# Substitutions in a nanobody against a CPCC domain protein

The target was the cysteine-rich CPCC domain-containing protein from Rhizobium fredii.

Target sequence: MTGKGVQYFNLAASAASRRVEKDGYFACPCCDSYSLTEAGEWEICNVCGWEDDPAQEAVSDLAGGANKVSLLLARENYRLSGCSDPQKLNQRPKLP

Starting nanobody, numbered sequentially along the chain: EVQLVESGGGLVQAGGSLRLSCVASGIDISNNLMAWYRQPPGNERDWVATINIRGTNYADSVKGRFTVSRDNAKNTLYLQMNSLEPEDTATYYCWDHPNRIWGQGTLVTVSS

Co-folded model of the target and the binder:
Amino acid sequence: MTGKGVQYFNLAASAASRRVEKDGYFACPCCDSYSLTEAGEWEICNVCGWEDDPAQEAVSDLAGGANKVSLLLARENYRLSGCSDPQKLNQRPKLP
Amino acid sequence: EVQLVESGGGLVQAGGSLRLSCVASGIDISNNLMAWYRQPPGNERDWVATINIRGTNYADSVKGRFTVSRDNAKNTLYLQMNSLEPEDTATYYCWDHPNRIWGQGTLVTVSS
């Protein structure tokens, strides 16, 4: 079995440690708003909806982490729609 | 008891206007990422508009005709729909992203 899981953990730890705190907040990797209270802790950004998965931050084309879409796609989605994953359009409503 | 309840849908002639409301209870929607979606009959749900603390965004098909807004005091999201076209016929849903909650939908039918 490859060491991809270990590789992602190492890259995620390095990327998270490099994020700059400003006035008690960290920038969201998707939208650059200072909306996160911790870096790399799977916190959901209240501006764009990105869940701060440190593996997806570190490997920006990685899909299927905490977010179905990769960080690269989420950034494009945010630019076009204000939301990291507007493709939730295909999810059924809660209603019967 | 967290819920979103849409209202304001109905039958309207082309060129007309409607204002949809999405009233939230059990959660505070102030400054939340929220959106309107619509599902035309027999089709998939399409994104319509998004509001967040930085502003609003619209699908190209509704830009200039629809306006999303929020009244934090009433805990309510609105969609003002002007110059309605038959292609706007759909069930409209509001979405609150932080809580991952859909409303039940309100039907808009635009007749030619």
């Amino acid at each position: 079995m490859t060491g991809k899981g270990v590789q992602y953990f190492n890259l995620a730890a390095s990327a998270a440690s490099r994020r700059v705190e400003k006035d008690g907040y960290f920038a969201c990797p998707c939208c650059d708003s200072y909306s996160l209270t911790e870096a790399g802790e799977w916190e959901i950004c209240n501006v764009c909806g990105w869940e701060d998965d440190p593996a997806q931050e570190a490997v920006s084309d990685l899909a299927g982490g905490a977010n179905k879409v990769s960080l690269l796609l989420a950034r494009e989605n945010y630019r076009l729609s204000g939301c990291s994953d507007p493709q939730k359009l295909n999810q059924r409503p809660k209603l019967p | 008891e967290v819920q979103l309840v849409e209202s304001g849908g109905g039958l309207v002639q082309a060129g007309g206007s409607l204002r949809l409301s999405c009233v939230a209870s059990g959660i505070d929607i102030s400054n939340n990422l929220m959106a309107w979606y619509r599902q035309p009959p027999g089709n998939e749900r399409d994104w319509v508009a998004t509001i967040n603390i930085r502003g609003t965004n619209y699908a190209d098909s509704v830009k200039g005709r629809f306006t999303v807004s929020r009244d934090n005091a009433k805990n309510t999201l609105y969609l003002q729909m002007n110059s309605l076209e038959p292609e706007d016929t759909a069930t409209y849903y509001c979405w609150d992203h932080p809580n991952r909650i859909w409303g039940q939908g309100t039907l808009v039918t635009v007749s030619s």

All structures and outcomes here were computed, and none was measured.

## Step 1: I53V + R54M + R100K

Under I53V + R54M + R100K, predicted affinity for the target went down. In the starting binder, CDR2 residues I53 and R54 lay against target V47, and R54 hydrogen-bonded to target S33, Y78 and the C31 backbone. CDR3 residue R100 formed a salt bridge with target E51. Methionine cannot replace those hydrogen bonds, but the variant's placement was too uncertain to reveal a cause. The start remained the incumbent, the best design so far.

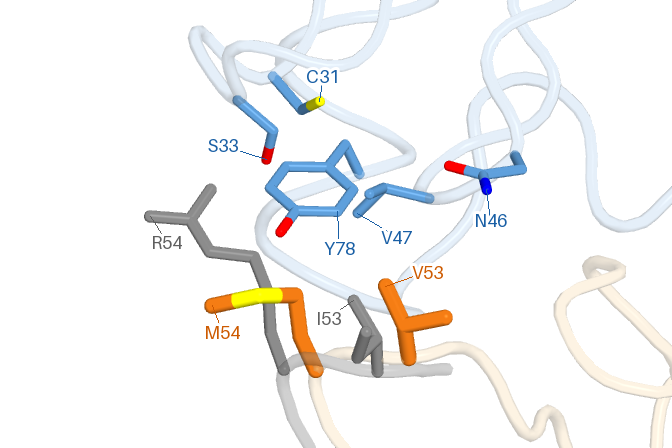
R54M and I53V near target C31, S33, V47 and Y78, with old side chains gray, new ones orange and target residues blue. The close-ups each come from a single predicted structure, whose polar contacts are dashed; a bond that most other predictions lack is treated as absent in the text.

## Step 2: T50S + N52Q + R100H

The predicted change in binding for T50S + N52Q + R100H was a decrease. In the binder's CDR2, T50 had hydrogen-bonded to the backbone of target S81, and N52 to that of target V47 and G82. Such bonds depend on reach, so the longer glutamine may have fitted poorly, although no reliable complex emerged.

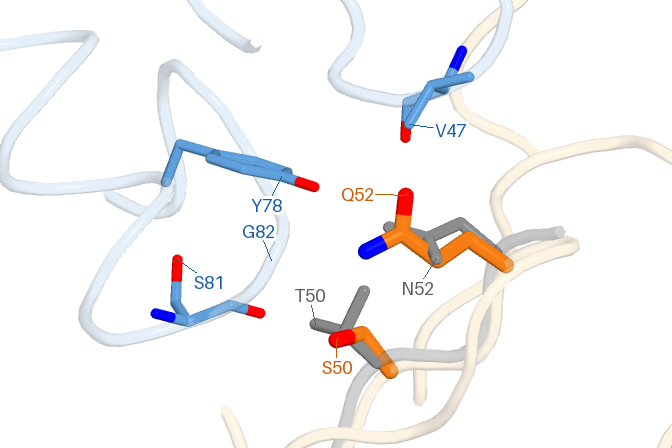
N52Q and T50S overlaid on the earlier pose, near target V47, S81 and G82.

## Step 3: L33F + R54E

With L33F + R54E, the binder's predicted affinity fell. Its CDR1 residue L33 had rested on target V47 and C48. Phenylalanine added bulk there and glutamate reversed the charge at binder position 54, but the model could not place the variant convincingly.

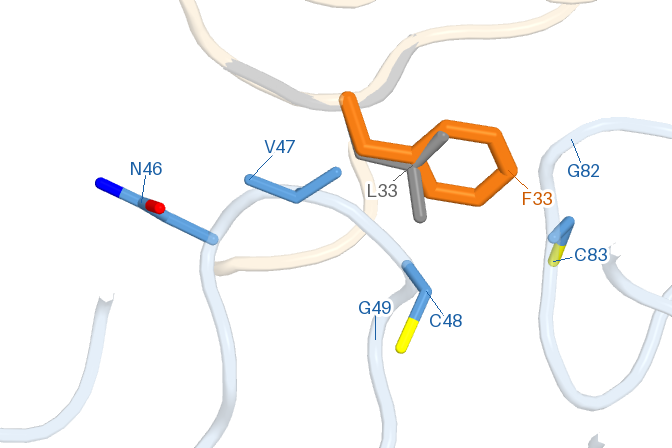
L33F overlaid on the earlier pose, near target V47 and C48.

## Step 4: L33I + R54K

The change L33I + R54K loosened the binder's predicted hold. Both substitutions were conservative, yet the binding mode became uncertain. Isoleucine branches closer to the backbone than leucine, which may have mattered against target V47 and C48.

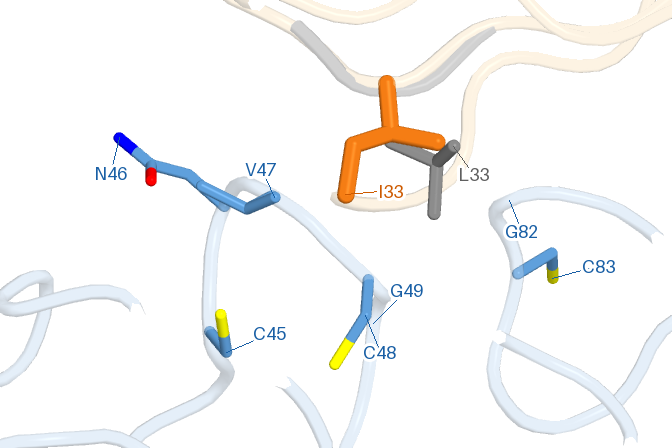
L33I overlaid on the earlier pose, near target V47 and C48.

## Step 5: L33F + T50S + I53L

Under L33F + T50S + I53L, predicted affinity went down. All three reshaped side chains that had met the target around V47 or G82. Without a dependable structure, their effects could not be separated.

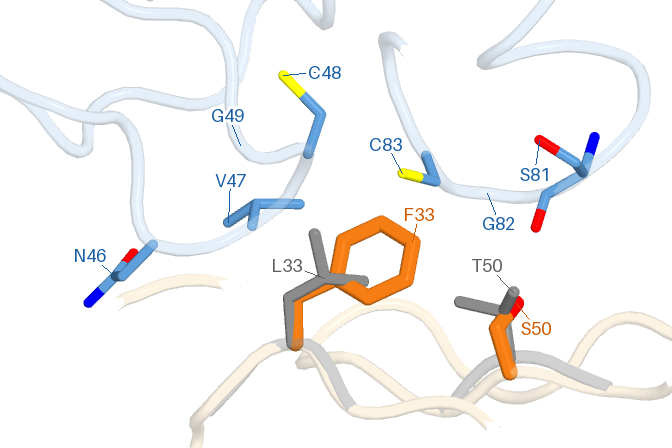
L33F and T50S overlaid on the earlier pose, near target V47, C48, S81 and G82.

## Step 6: R54S + I101S

For R54S + I101S, the computed change in binding was a decrease. Serine probably lacked the reach for binder R54's hydrogen bonds, while CDR3 residue I101 had made no lasting target contact. The variant's position on the target was unresolved.

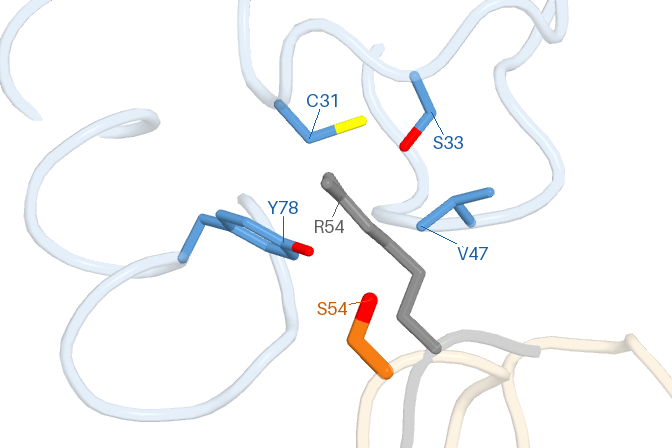
R54S near target C31, S33, V47 and Y78.

## Step 7: T50H + N52V

Once T50H + N52V was introduced, predicted affinity fell. Histidine put a ring where a small hydroxyl-bearing residue had met target S81, and valine's side chain could not hydrogen-bond to target V47 or G82. Either could have hurt, but no trustworthy pose was found.

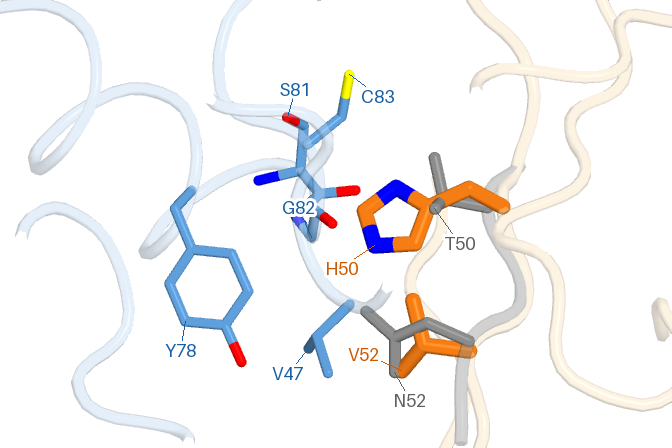
T50H and N52V overlaid on the earlier pose, near target V47, S81 and G82.

## Step 8: R54K + N57Y

The change R54K + N57Y tightened the predicted hold, and the variant became the incumbent. Binder K54 only grazed target S33, V47 and Y78, so arginine's hydrogen bonds appeared dispensable here. In CDR2, binder N57 had touched target S81 at the end of a helix, whereas Y57 also covered G82. Glycine leaves backbone exposed for a flat ring to lie on, a plausible benefit, though neither substitution was tested alone.

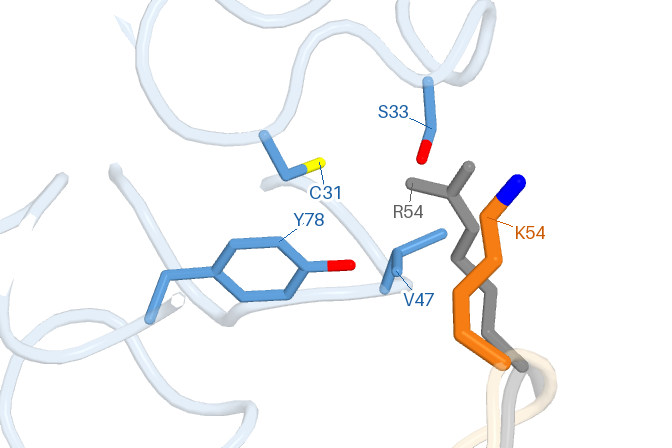
R54K near target C31, S33, V47 and Y78.

## Step 9: W95R + R100A

Under W95R + R100A, predicted affinity went up, and both substitutions were carried forward. In CDR3, binder R95 kept tryptophan's contact with target L89 and added a hydrogen bond to the target K88 backbone. Binder R100 had sat near the positive K88 in the incumbent, so alanine, which touched target Q91, may have relieved repulsion. The pose also shifted, letting binder N31 and L33 hydrogen-bond to target N46.

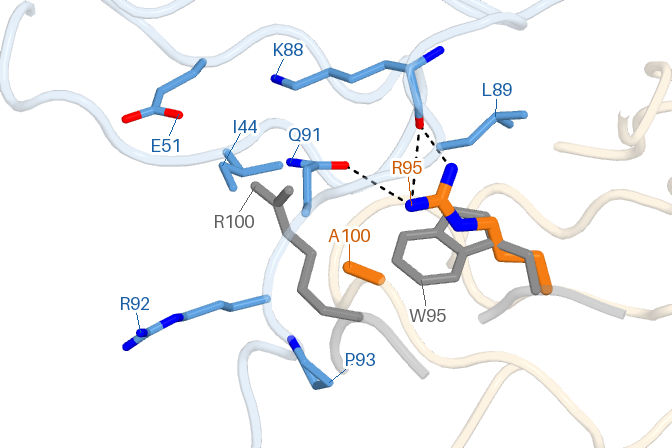
W95R and R100A near target K88, L89 and Q91.

## Step 10: T50L + I53Y + A100E

The predicted change in binding for T50L + I53Y + A100E was a large decrease. Leucine removed the hydroxyl available to target S81, tyrosine added bulk beside target V47, and glutamate brought a charge to the position beside target Q91. No credible complex remained to distinguish these effects.

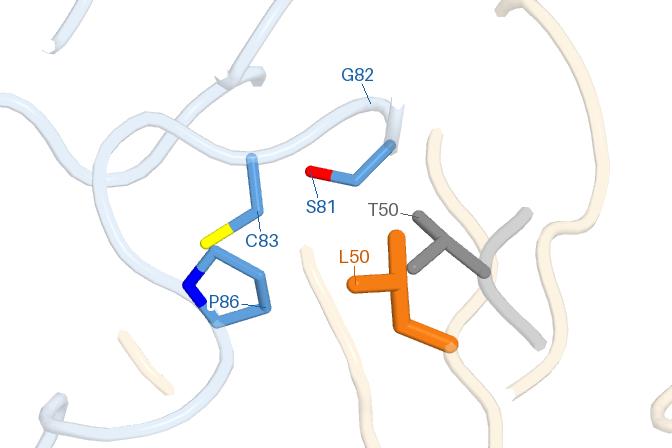
T50L near target S81, G82 and C83.

## Step 11: H97L + P98Y + A100R

With H97L + P98Y + A100R, predicted affinity rose sharply, making this variant the incumbent. Binder H97 had only brushed the target, and L97 made no consistent contact. Binder P98 had touched only target N46, while Y98 lay against I44, N46 and K94 and hydrogen-bonded to K94.

The restored binder R100 met target I44, Q91 and P93 and formed a salt bridge with E51. Arginine's value therefore seemed to depend on its surroundings: it now paired with an opposite charge, whereas before step 9 it had sat by a like one.

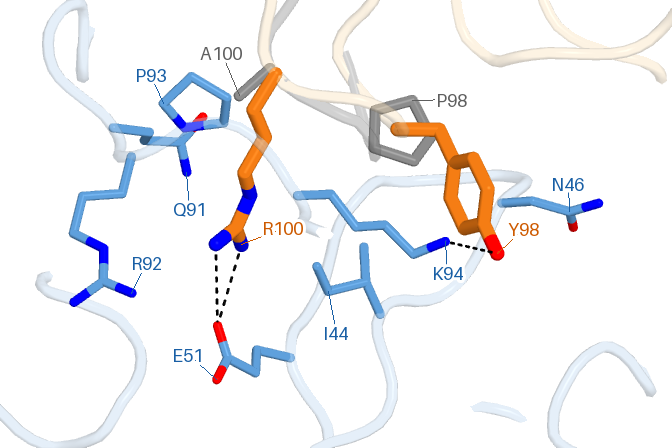
A100R and P98Y near target I44, N46, E51, Q91, P93 and K94.

## Step 12: R95F + Y98R

The change R95F + Y98R left the predicted hold much looser. Binder R95 had hydrogen-bonded to target Q91 and the backbone of K88 and L89, but phenylalanine has no side-chain donor and lost steady contact. Binder R98 bonded to the target I44 backbone yet missed K94. Binder N99 also lost its backbone bond to target K94, and R100 again sat near target K88, suggesting a wider disturbance of CDR3.

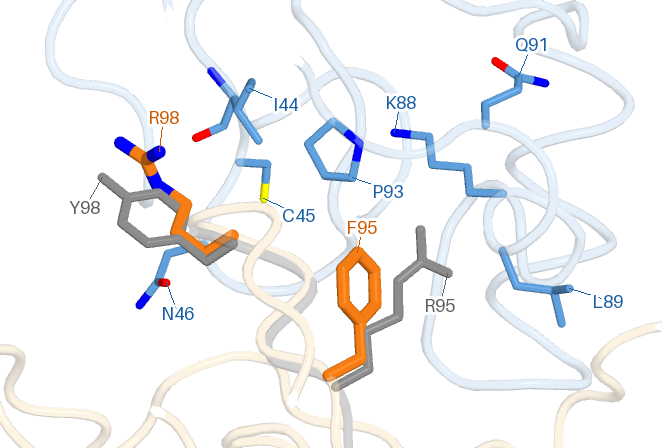
Y98R and R95F near target I44, N46, K88, L89 and Q91.

## Step 13: L33S + R95W + Y98D

Under L33S + R95W + Y98D, predicted affinity went down steeply and the pose moved. Binder S33 bonded to the target V47 backbone but gave up leucine's contacts with C48 and C83. Binder W95 had no stable partner, and D98 touched only target N46. Lost hydrophobic cover and the missing arginine bonds probably both contributed.

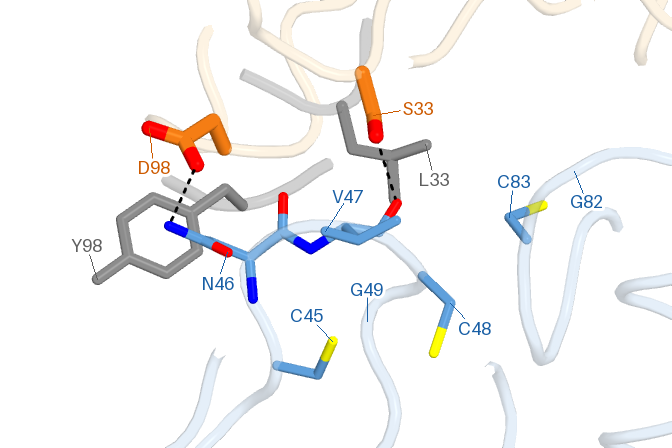
L33S and Y98D near target N46, V47, C48 and C83.

## Step 14: K54S + R95I + R100V

For K54S + R95I + R100V, the computed change in binding was a large decrease. Binder position 54 was marginal before and after. Binder I95 still touched target L89 but made no hydrogen bonds, while V100 lost the salt bridge to target E51 and all steady contact. Short hydrophobic side chains apparently could not replace the arginines' reach and polarity.

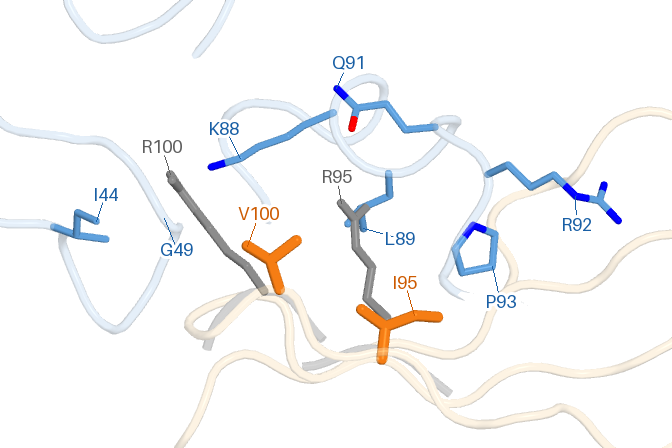
R100V and R95I near target I44, K88, L89, Q91 and P93.

## Step 15: Y57N + Y98L

When the binder was modified by Y57N + Y98L, its predicted affinity fell. Binder N57 kept the contacts with target S81 and G82, whereas L98 retained target N46 but lost I44 and K94. This pointed to Y98's ring and hydroxyl as the likelier loss.

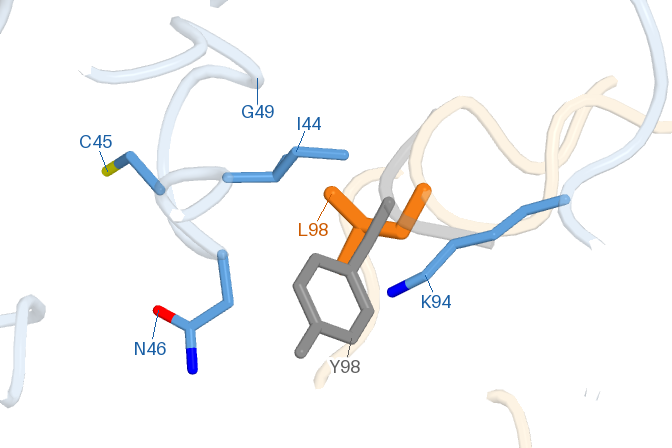
Y98L near target I44, N46 and K94.

## Step 16: R95K + R100N

The change R95K + R100N loosened the predicted hold. Binder K95 kept only the bond to the target K88 backbone, and N100 touched only target Q91. Charge alone seemed insufficient at binder position 95, where arginine's branched tip can engage several acceptors at once.

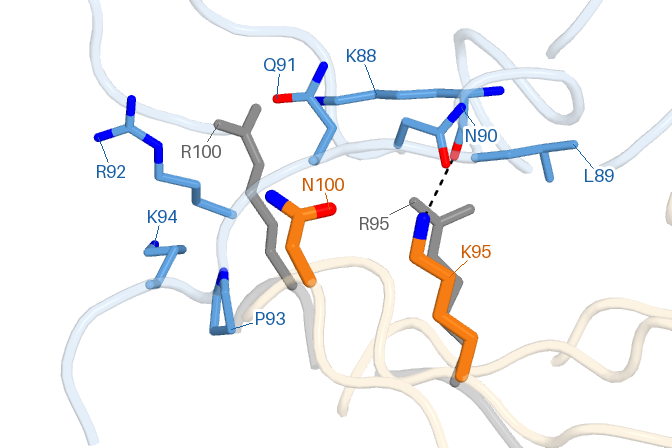
R100N and R95K near target K88, L89, Q91 and P93.

## Step 17: N32M + N52T

Under N32M + N52T, predicted affinity went down sharply. In CDR1, binder N32 had merely skimmed target N46, and methionine found no regular partner. Binder T52 touched target G82 but lost asparagine's backbone bonds to V47 and G82. That looked the more probable cause, consistent with steps 2 and 7.

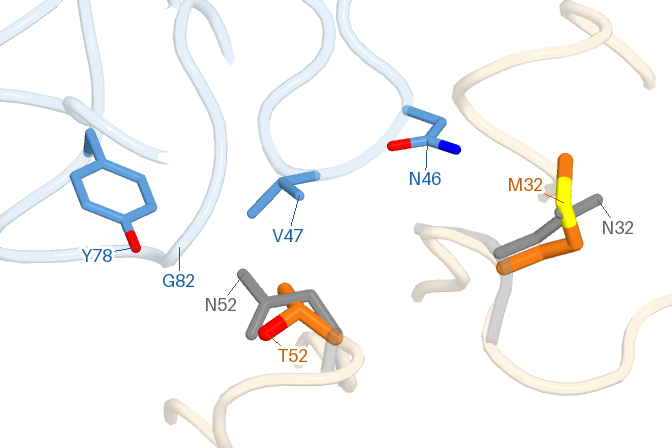
N52T and N32M near target N46, V47 and G82.

## Step 18: N99D + R100Q

The predicted change in binding for N99D + R100Q was a decrease. Binder D99 preserved the bond to target K94, which ran backbone to backbone. Neutral Q100 kept only target Q91, losing I44, P93 and the E51 salt bridge. Binder R95 also lost its links to target L89 and Q91, suggesting that the arginines supported one arrangement.

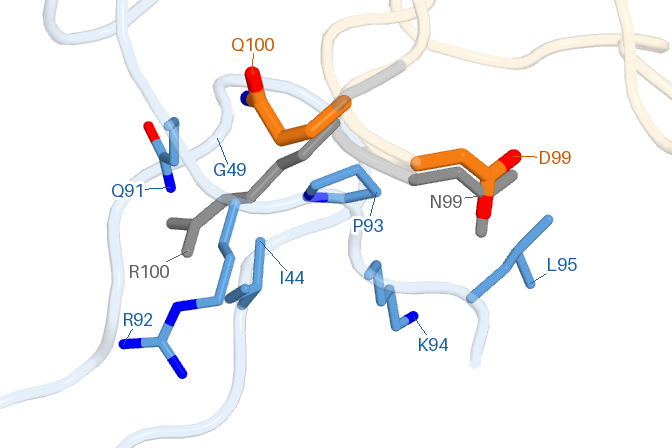
R100Q and N99D near target I44, Q91, P93 and K94.

## Step 19: Y57M + R100Q

With Y57M + R100Q, predicted affinity fell steeply. Binder Q100 again touched only target Q91, to which binder R95 lost its bond. Binder M57 kept target S81 and G82 and added L80, so the contacts did not explain why the drop exceeded that of step 18.

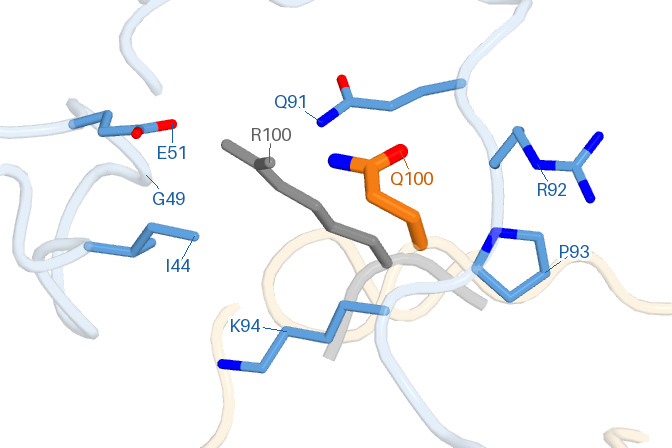
R100Q near target I44, E51, Q91 and P93.

## The final design

The best design came from step 11 and differed from the start by R54K + N57Y + W95R + H97L + P98Y. It had a confidently modelled interface and was predicted to bind far better than the start.

Final sequence: EVQLVESGGGLVQAGGSLRLSCVASGIDISNNLMAWYRQPPGNERDWVATINIKGTYYADSVKGRFTVSRDNAKNTLYLQMNSLEPEDTATYYCRDLYNRIWGQGTLVTVSS

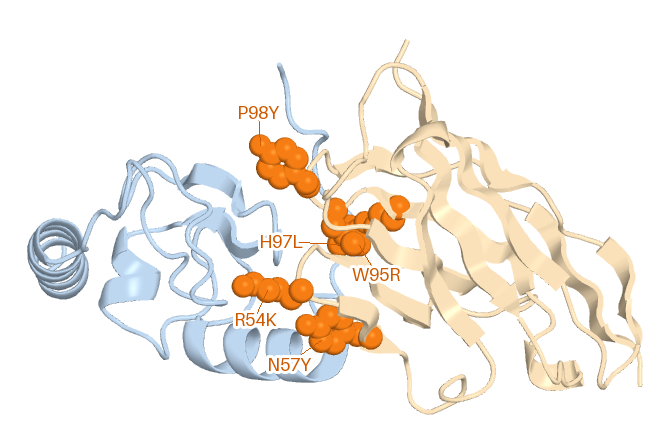
The whole final complex, with the target pale blue, the binder pale orange and side chains that differ from the start as orange spheres.

## What this target wants from a binder

Because substitutions always came in groups, these preferences were inferred. In CDR3, the predictions favored arginine at 95 to hydrogen-bond with the target's K88–Q91 loop, and tyrosine at 98 to span target I44, N46 and K94. Alongside that tyrosine, they favored arginine at 100, paired with target E51.

Around target V47, C48 and S81–C83, the predictions favored keeping the binder's hydrophobic L33 and I53, its small hydrogen-bonding T50 and N52, and the ring of Y57. Binder position 54 tolerated lysine in that company, and framework residues Y37, W47 and W102 completed the interface around target S81, P86 and L89.

The predictions argued against reshaping binder positions 33, 50 and 52, even conservatively. They also disfavored replacing Y98, trading either CDR3 arginine of the final design for a shorter or uncharged residue, and leaving a positive charge beside target K88 without a partner.